Q: The target is a response regulator from a Rhodocyclaceae bacterium: METLPSSAADRRSTGVRSVLLVDNASVLPGLTRLISGEAPRLRLAGATECTVQALGIAAAQCPDVIVADVFRPGRDGLAALAQLLQAGRPVVVLTCSDDATTRALALGAGAHSLVSKLSPACELLAAIDAAGC

The starting antibody Fv, numbered sequentially along each chain, is: VH: DVQLQESGPSLVKPSQTLSLTCSVTGDSIINKLWSWIRKFPGNRLEYMGFVLNDENKTYNPSLKSRISITRDTSKNQYYLDLNSVTTEDTATYYCANGATNYWGQGTLVTVSA VL: DIVLTQSPATLSVTPGNSVSLSCRASQSVYRSLHWYQQKSHESPRLLIKYASTLESGIPSRFSGSGSGTDFTLSINSVETEDFGMYFCQQRRRNPLTFGGGTKLEIK

In silico complex, binder last:
């Protein structure tokens, strides 16, 4: 295994992508571990269950990608997606509600992509890379 | 359809405060990002800052001590205050949403004695 | 601040010809770069978001490419309504910054 250059600034300026996570508190620890397992390539910009707080973090921290479950029960998912898009950041929708209608609505509203929570973690990581790339 | 419209004085004297209003129609300003951008003579654009709510605002460091962005949700309006202006603050001022895909028409403010 | 340098400052073109406008960032902005058009007496209009994604309602003769520090806006077969100013904007870091603009004018 080759060792990386000693200059952390060189690596950070060329390859690190920041991710903001928006999901239920019960889901965030697992997602946080997934992102942390991709260090130093991926870094966490923040994690919250609150869409308004997420928008504030996104505006202040300029994440490269927002990963959000906006179709949580009791919420207007399209309104929440439209709200997050106000930050001017790519949004990858992560959801258990991945039927064809939900997918078409999310993409039509401006989501970069939609990933099922039932899919392997590599599909989410690929979507993050595509949105951040 | 979201529409934004700037209003305020077109002439401000040096050392005074430049105050502008952005009226938003077609959407509520609550829980959304709203920004101010200005264009100087010579076509240089400067992002001034944004407001989400009282606790979530970010200003361009070049303006930090002079700028305040506030809002009145009952009127669906947000505001720019720029203190201690000089002739170098002469510009066309735009309001825009957070993603900067909806812009007002712009208002020219001249700072002159 | 991330500085965006646009070149050329002025580009003269005969309608029907194709052009490319350059934007160079002082540090990597990955793909967090947008392109705007501003015609005389109008506000800026978003053309391209995130380096290469065409905004809804923008003609397909506009396209964007690049990542990192070097970006290009291309206009295939320039039309008379395309003349005006073009600005790039980075959204990688606050404060958000704009390039100095390229004026596209009739030859």
């Amino acid at each position: 295994m080759e060792t990386l250059p000693s200059s952390a600034a060189d690596r950070r300026s060329t390859g690190v992508r920041s991710v903001l996570l928006v999901d239920n508190a019960s889901v965030l620890p697992g997602l946080t571990r997934l992102i942390s397992g991709e260090a130093p390539r991926l870094r966490l910009a923040g994690a919250t269950e609150c869409t308004v707080q997420a928008l504030g973090i996104a505006a202040a921290q300029c994440p490269d990608v927002i990963v959000a479950d906006v179709f949580r029960p009791g919420r207007d998912g399209l309104a929440a997606l439209a709200q997050l898009l106000q930050a001017g950041r790519p949004v990858v929708v992560l959801t258990c509600s991945d039927d064809a209608t939900t997918r078409a609505l999310a993409l039509g509203a401006g989501a970069h992509s939609l990933v099922s929570k039932l899919s392997p973690a590599c599909e989410l990581l690929a979507a993050i890379d595509a949105a951040g790339c | 359809d979201v529409q934004l419209q700037e209003s305020g004085p077109s002439l401000v004297k040096p050392s005074q405060t430049l105050s502008l209003t952005c009226s938003v129609t077609g959407d509520s300003i609550i829980n959304k990002l709203w920004s101010w951008i200005r264009k100087f003579p010579g076509n240089r654009l400067e992002y001034m800052g944004f407001v989400l709510n009282d606790e979530n605002k970010t200003y361009n460091p070049s303006l930090k001590s002079r700028i305040s962005i506030t809002r009145d949700t009952s009127k669906n309006q947000y505001y720019l205050d720029l203190n201690s202006v000089t002739t170098e603050d002469t510009a066309t001022y735009y309001c825009a949403n957070g993603a900067t895909n909806y812009w007002g028409q712009g208002t020219l403010v001249t700072v002159s004695a | 601040d991330i500085v965006l340098t646009q070149s050329p400052a002025t580009l003269s073109v005969t309608p029907g010809n194709s052009v490319s406008l350059s934007c160079r960032a002082s540090q990597s902005v990955y793909r967090s770069l947008h392109w705007y058009q501003q015609k005389s007496h109008e506000s800026p209009r978003l053309l391209i978001k995130y380096a290469s994604t065409l905004e809804s309602g923008i003609p397909s003769r506009f396209s964007g490419s690049g990542s990192g520090t070097d970006f290009t806006l291309s206009i295939n077969s320039v039309e008379t309504e395309d003349f005006g100013m073009y600005f790039c904007q980075q959204r990688r870091r606050n404060p958000l910054t704009f390039g100095g603009g390229t004026k596209l004018e009739i030859k």

A: All structures here are computed, so every effect on binding is a prediction rather than a measurement.

Q: The first design is L:R91W, in CDR-L3. The arginine hydrogen-bonds to the backbone of target A87 and G88, and its own backbone bonds to target R89, despite their like charges. What happens?

A: A large predicted loss, with no reliable pose. Tryptophan probably cannot reproduce arginine's flexible reach to those backbone groups.

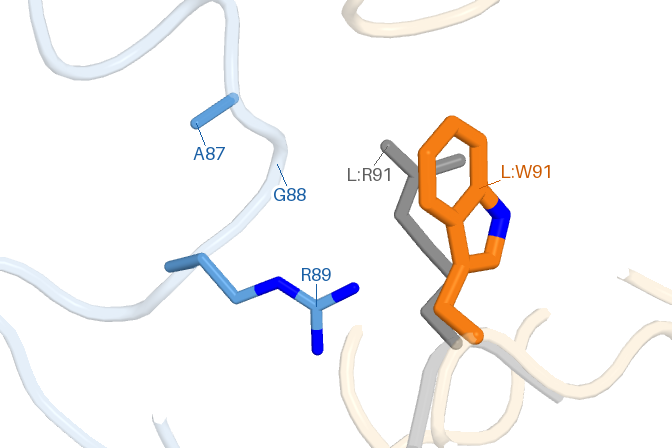
L:R91W overlaid on the earlier pose near A87, G88 and R89, with the old side chain gray, the new orange and the target blue. In every panel, a dashed line is a polar contact in that particular model; the discussion ignores those that don't recur across predictions.

Q: What about H:L52K/L:R31Q/L:R92H? H:L52 rests on target V52 and L55, L:R31 packs against and hydrogen-bonds to C133, and L:R92 forms a salt bridge with D64.

A: This is predicted to destabilize the complex greatly, and its placement is uncertain. Putting charge on a hydrophobic patch or giving up the salt bridge could each contribute.

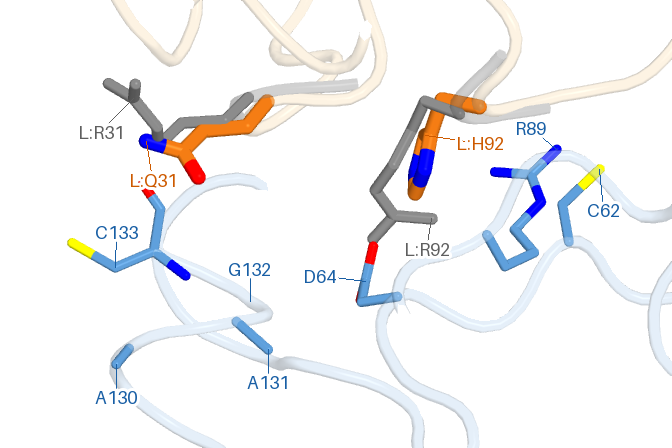
L:R92H and L:R31Q overlaid on the earlier pose near D64 and C133.

Q: And H:G98S, where the CDR-H3 glycine just grazes target Q86?

A: The predicted loss is large, and no dependable pose emerges. That faint contact hardly explains it; perhaps the loop needs glycine's backbone freedom.

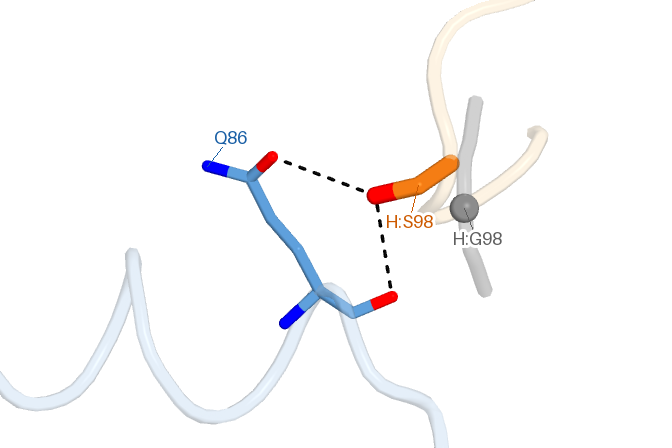
H:G98S beside Q86.

Q: L:L96D replaces a CDR-L3 leucine that only brushes target R89. How does it fare?

A: It is predicted to destabilize the complex severely, leaving the binding mode unresolved. Aspartate might pair with R89 in principle, but leucine may be supplying hydrophobic support where the antibody's chains meet.

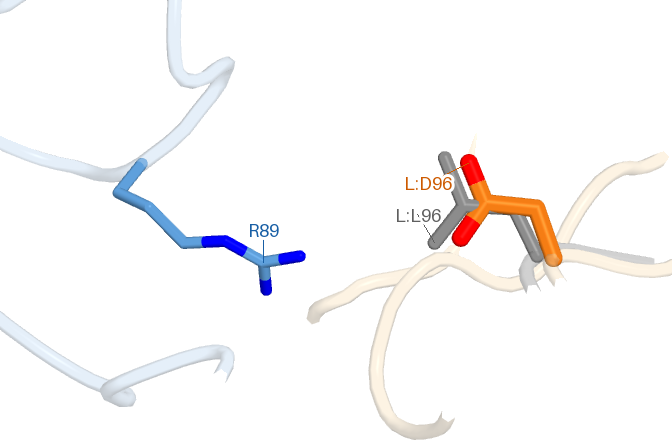
L:L96D overlaid on the earlier pose near R89.

Q: In CDR-H2, H:F50 packs against A59 on a target helix. What does H:F50I do?

A: It brings a predicted gain and becomes the working design. Isoleucine scarcely reaches A59, but L:Y30 now meets G15, L:R92 bonds to the V16 backbone, and L:N94 contacts C62. The smaller side chain may let the light chain settle closer.

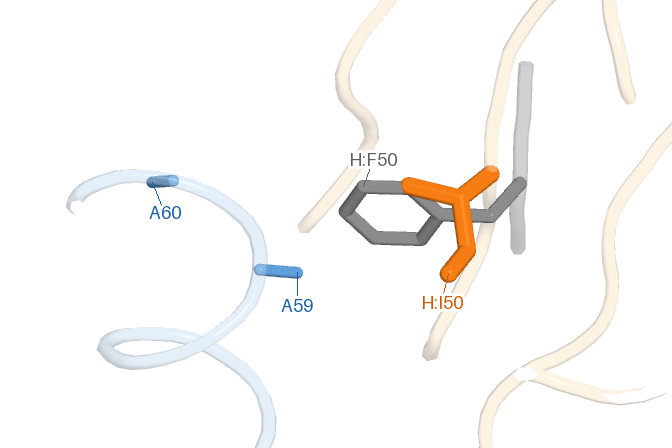
H:F50I beside A59 and A60.

Q: Next is H:A99P. This CDR-H3 alanine packs on target Q86 and shares a backbone-to-backbone hydrogen bond with it.

A: A predicted loss. Proline keeps the packing but loses the bond, plausibly because it has no amide hydrogen. L:Y50 gains a bond to G88, while H:K32 leaves Q86, and H:L33 and L:R91 lose contacts with A87.

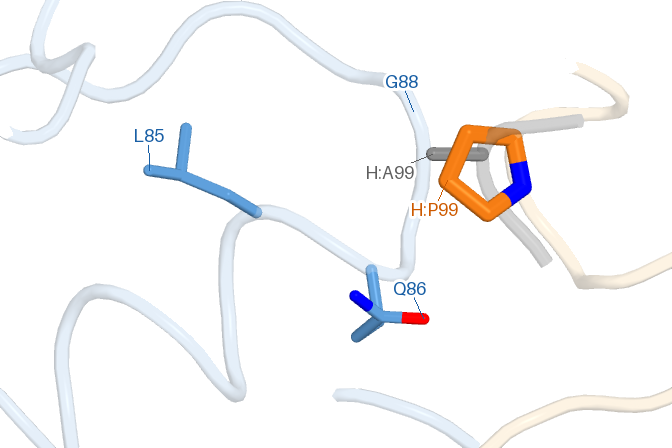
H:A99P near L85, Q86 and G88.

Q: What of L:R92Y? The arginine packs on target D64, forms the salt bridge with it and bonds to the V16 backbone.

A: The complex is predicted to be strongly destabilized. Tyrosine still lies against D64, but the salt bridge and V16 bond disappear, as does the L:R91 bond to A87. Packing apparently cannot replace positive charge here.

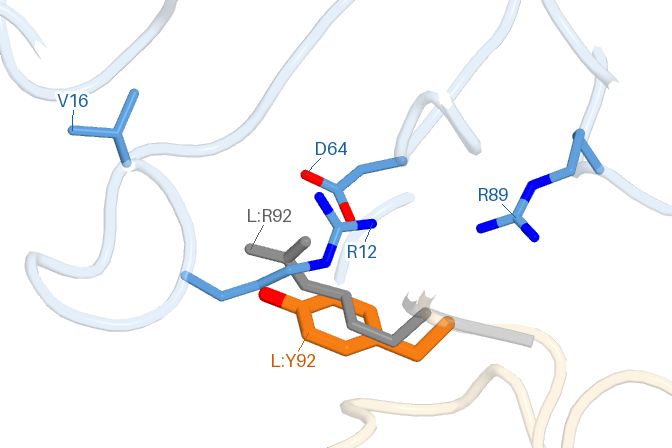
L:R92Y near V16, D64 and R89.

Q: Consider H:L33V/H:N56T/L:R31D. H:L33 covers target L55, A59 and A87, H:N56 sits against G56, and L:R31 against C133.

A: Together they give a large predicted loss without a trustworthy pose. Valine may fall short of the hydrophobic patch, and aspartate may repel the terminal carboxylate of C133, but neither effect is isolated.

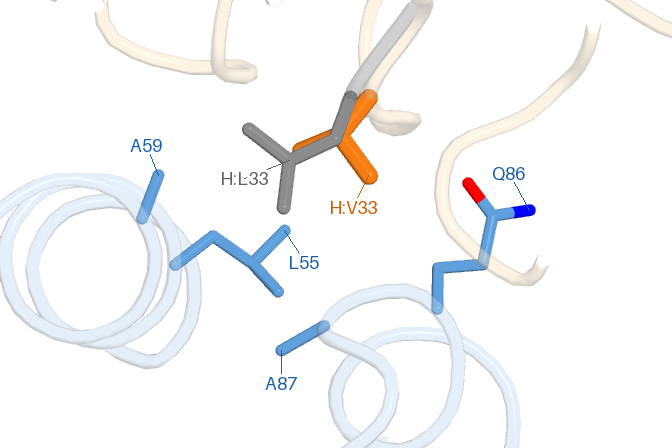
H:L33V overlaid on the earlier pose near L55, A59 and A87.

Q: How about H:N56L/L:R92Y/L:N94V? H:N56 contacts target G56, L:R92 holds D64 and V16, and L:N94 touches C62 while bonding to the A59 and A60 backbone.

A: Another large predicted loss, with the arrangement undetermined. L:R92Y was already costly alone, so the others are hard to judge, though valine lacks asparagine's hydrogen-bonding amide.

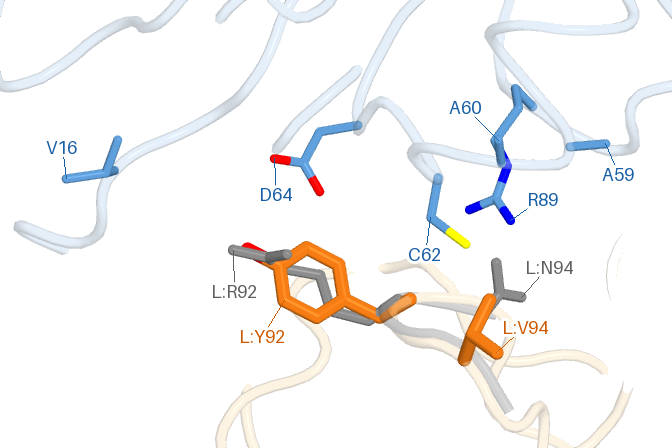
L:R92Y and L:N94V overlaid on the earlier pose near A59, A60 and D64.

Q: Then H:L33I/H:T58S/L:Y30G. H:L33 spans target L55, A59 and A87, H:T58 skims A59 and A60, and L:Y30 packs on G15 and R17 and bonds to the V16 backbone.

A: These are predicted to destabilize the complex substantially. Isoleucine retains only L55, serine skims A59, and glycine merely grazes G132 and C133. H:L52 also loses V52, and the L:R91 bond to A87 and L:N94 bond to A60 break. Thinner contact across both chains is the likely cause.

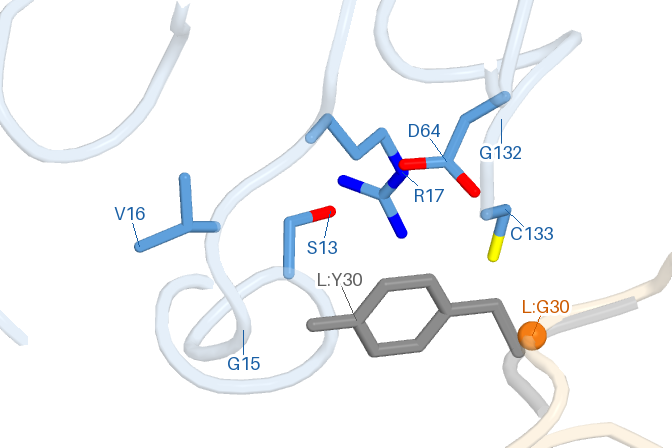
L:Y30G near G15, V16, R17, G132 and C133.

Q: What does H:G98Y make of glycine's light contact with target Q86?

A: The result is a predicted loss. Tyrosine packs on A87 and bonds to R89, and L:Y50 gains a bond to G88, but H:A99 loses its hold on Q86 and H:L33 leaves A87. Since little serine also fared poorly, the trouble may be any side chain here, more than bulk.

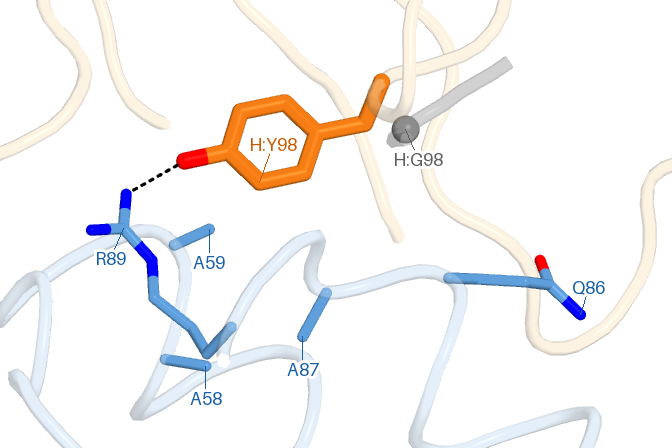
H:G98Y near Q86, A87 and R89.

Q: And H:L33Y alone, replacing the CDR-H1 leucine against target L55, A59 and A87?

A: A large loss is predicted, with no credible pose. This surface probably suits leucine's particular shape, given that designs with valine or isoleucine also suffered, albeit alongside other edits.

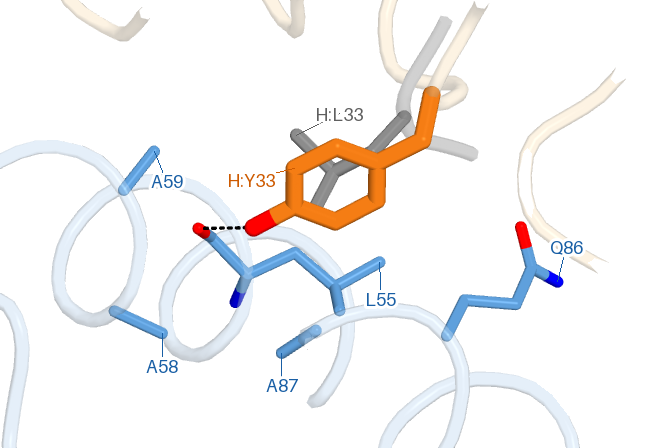
H:L33Y near L55, A59 and A87.

Q: Take H:N31Y/H:L33W/L:Y30N. H:N31 touches target V52 and bonds through its backbone to Q83, H:L33 fills that same patch, and L:Y30 engages G15, V16 and R17.

A: The set is predicted to destabilize the complex sharply, and the pose is unreliable. Tryptophan may fit as badly as tyrosine at H:33, though the blame cannot be divided.

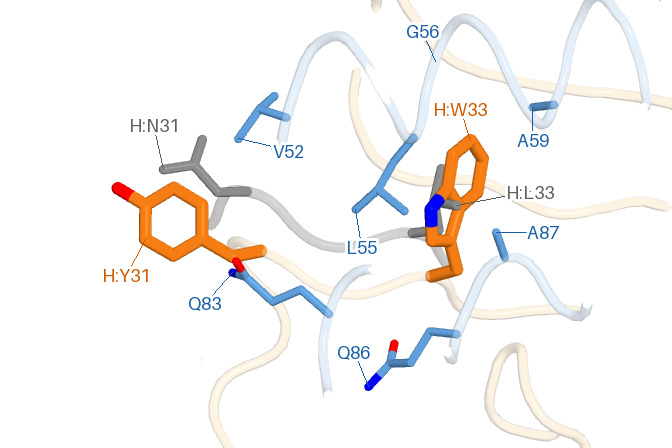
H:L33W and H:N31Y near V52, L55, A59 and Q83.

Q: What follows from H:G98N/L:Y50I/L:R91K? H:G98 brushes target Q86, L:Y50 lies along G88, R89 and P90 and bonds to the R89 backbone, and L:R91 bonds to A87, G88 and R89.

A: A large predicted loss. Asparagine packs on Q86 and bonds to the Q86 and A87 backbone, and L:Y30 gains packing on V16. However, isoleucine keeps only P90, lysine keeps only the backbone bond to R89, and H:L33 leaves A87. This suggests that charge alone cannot replace arginine's guanidinium, although all the edits may contribute.

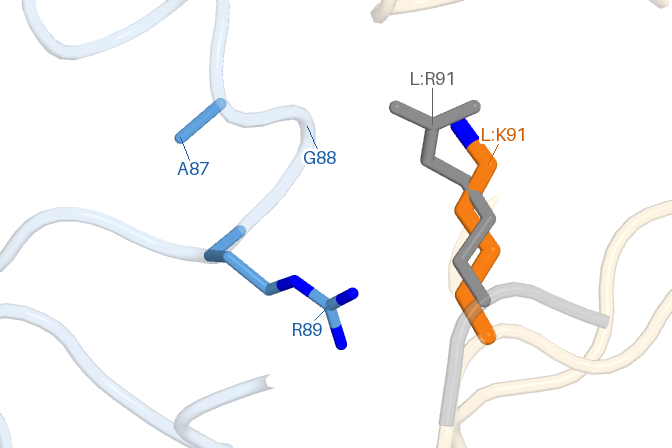
L:R91K beside A87, G88 and R89.

Q: And H:A99Y/L:R31V/L:R91D? H:A99 packs and bonds at target Q86, L:R31 rests on C133, and L:R91 grips the backbone of A87 and G88.

A: The predicted loss is again large, with no convincing placement. Aspartate cannot donate arginine's hydrogen bonds, and tyrosine may crowd Q86; either could matter.

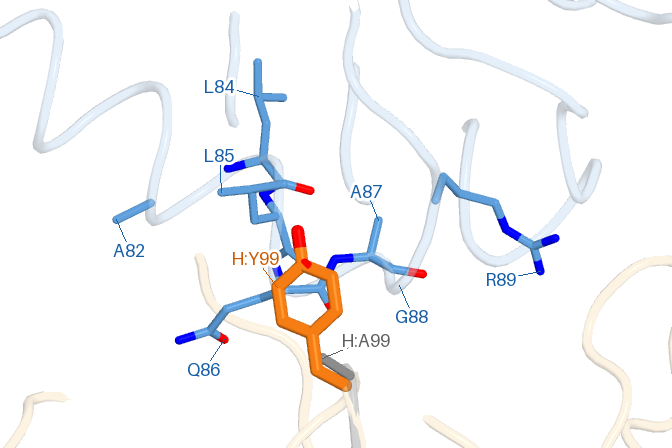
H:A99Y overlaid on the earlier pose near Q86, A87 and G88.

Q: What about H:K32G/H:I50F/L:Y30R? H:K32 packs on target Q86, H:I50 hardly reaches A59, and L:Y30 contacts G15 and R17 while bonding to V16.

A: This is predicted to stabilize the complex and becomes the working design. Arginine keeps the V16 backbone bond, forms a salt bridge with D64 and packs on C133. The restored phenylalanine packs on A59, while glycine only skims L55 and Q86.

Elsewhere, H:N31 packs on Q83, the H:L33 backbone bonds to Q86, L:R31 bonds to the A130 backbone, and the like-charge approach of L:R91 to R89 eases. H:N56 loses G56 and L:R92 loses its V16 bond. Better charge pairing and a closer CDR-H1 are plausible reasons, but no single edit can take the credit.

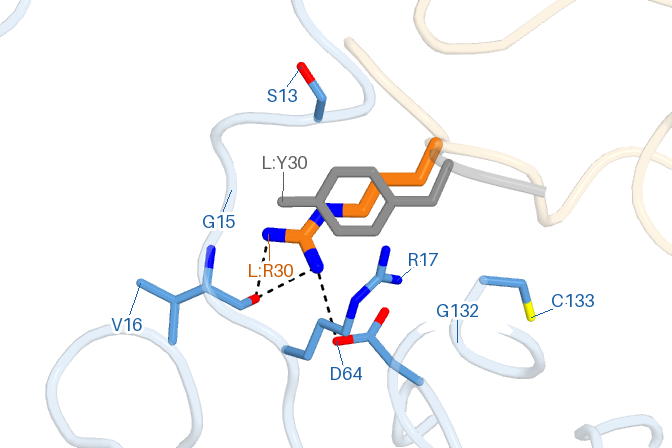
L:Y30R near V16, D64 and C133.

Q: How does H:N31L fare? The asparagine packs on target V52 and Q83, with a backbone bond to Q83.

A: It gives a predicted loss. Leucine stays against Q83 but loses both V52 and the bond. Because that bond comes from the backbone, the substitution probably shifts the loop.

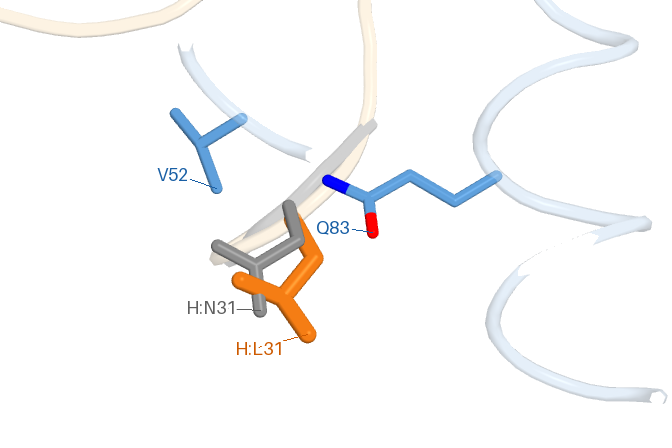
H:N31L beside V52 and Q83.

Q: Which design is best overall?

A: The one made by H:K32G/H:I50F/L:Y30R, a large predicted gain over the start with a confidently modelled interface. With phenylalanine back at H:50, its net edits are H:K32G/L:Y30R.

Its sequence is: VH: DVQLQESGPSLVKPSQTLSLTCSVTGDSIINGLWSWIRKFPGNRLEYMGFVLNDENKTYNPSLKSRISITRDTSKNQYYLDLNSVTTEDTATYYCANGATNYWGQGTLVTVSA VL: DIVLTQSPATLSVTPGNSVSLSCRASQSVRRSLHWYQQKSHESPRLLIKYASTLESGIPSRFSGSGSGTDFTLSINSVETEDFGMYFCQQRRRNPLTFGGGTKLEIK

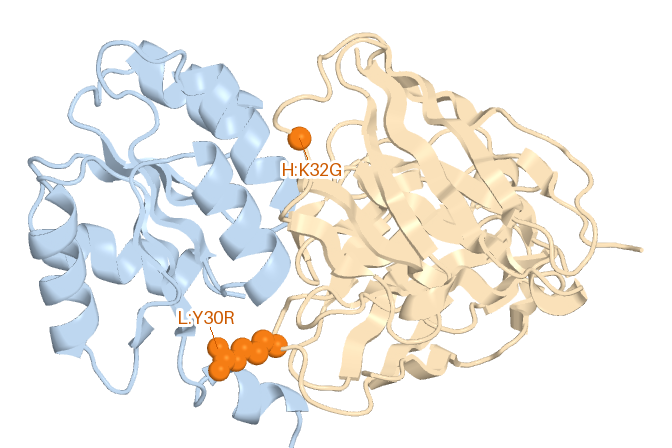
The whole final complex, with the target pale blue, the binder pale orange and side chains that differ from the start as orange spheres.

Q: What does this target want from a binder?

A: On the target's helices, the predictions favor closely fitted hydrophobic side chains: leucine at H:33 against L55 and A59, leucine at H:52 against L55, and phenylalanine or isoleucine at H:50, depending on the surrounding edits. Around Q83 and Q86 they favor backbone hydrogen bonds, made by H:N31, H:L33 and H:A99, with glycine at H:98 and, in the best combination, H:32.

On the target's loops, they favor hydrogen-bond donors and well-placed positive charge. L:R92 and L:R30 pair with D64, L:R91 bonds to the A87 backbone, and L:R31 and L:S32 hold the C-terminal end. L:Y50 lies along G88 to P90, while L:N94 bonds to the backbone of helical A59.

They disfavor aromatics at H:33, L:91 and L:92, serine or tyrosine at H:98, proline at H:99, leucine at H:31 and aspartate at L:96. New contacts bring no predicted benefit when they displace the existing hold on Q86 and A87.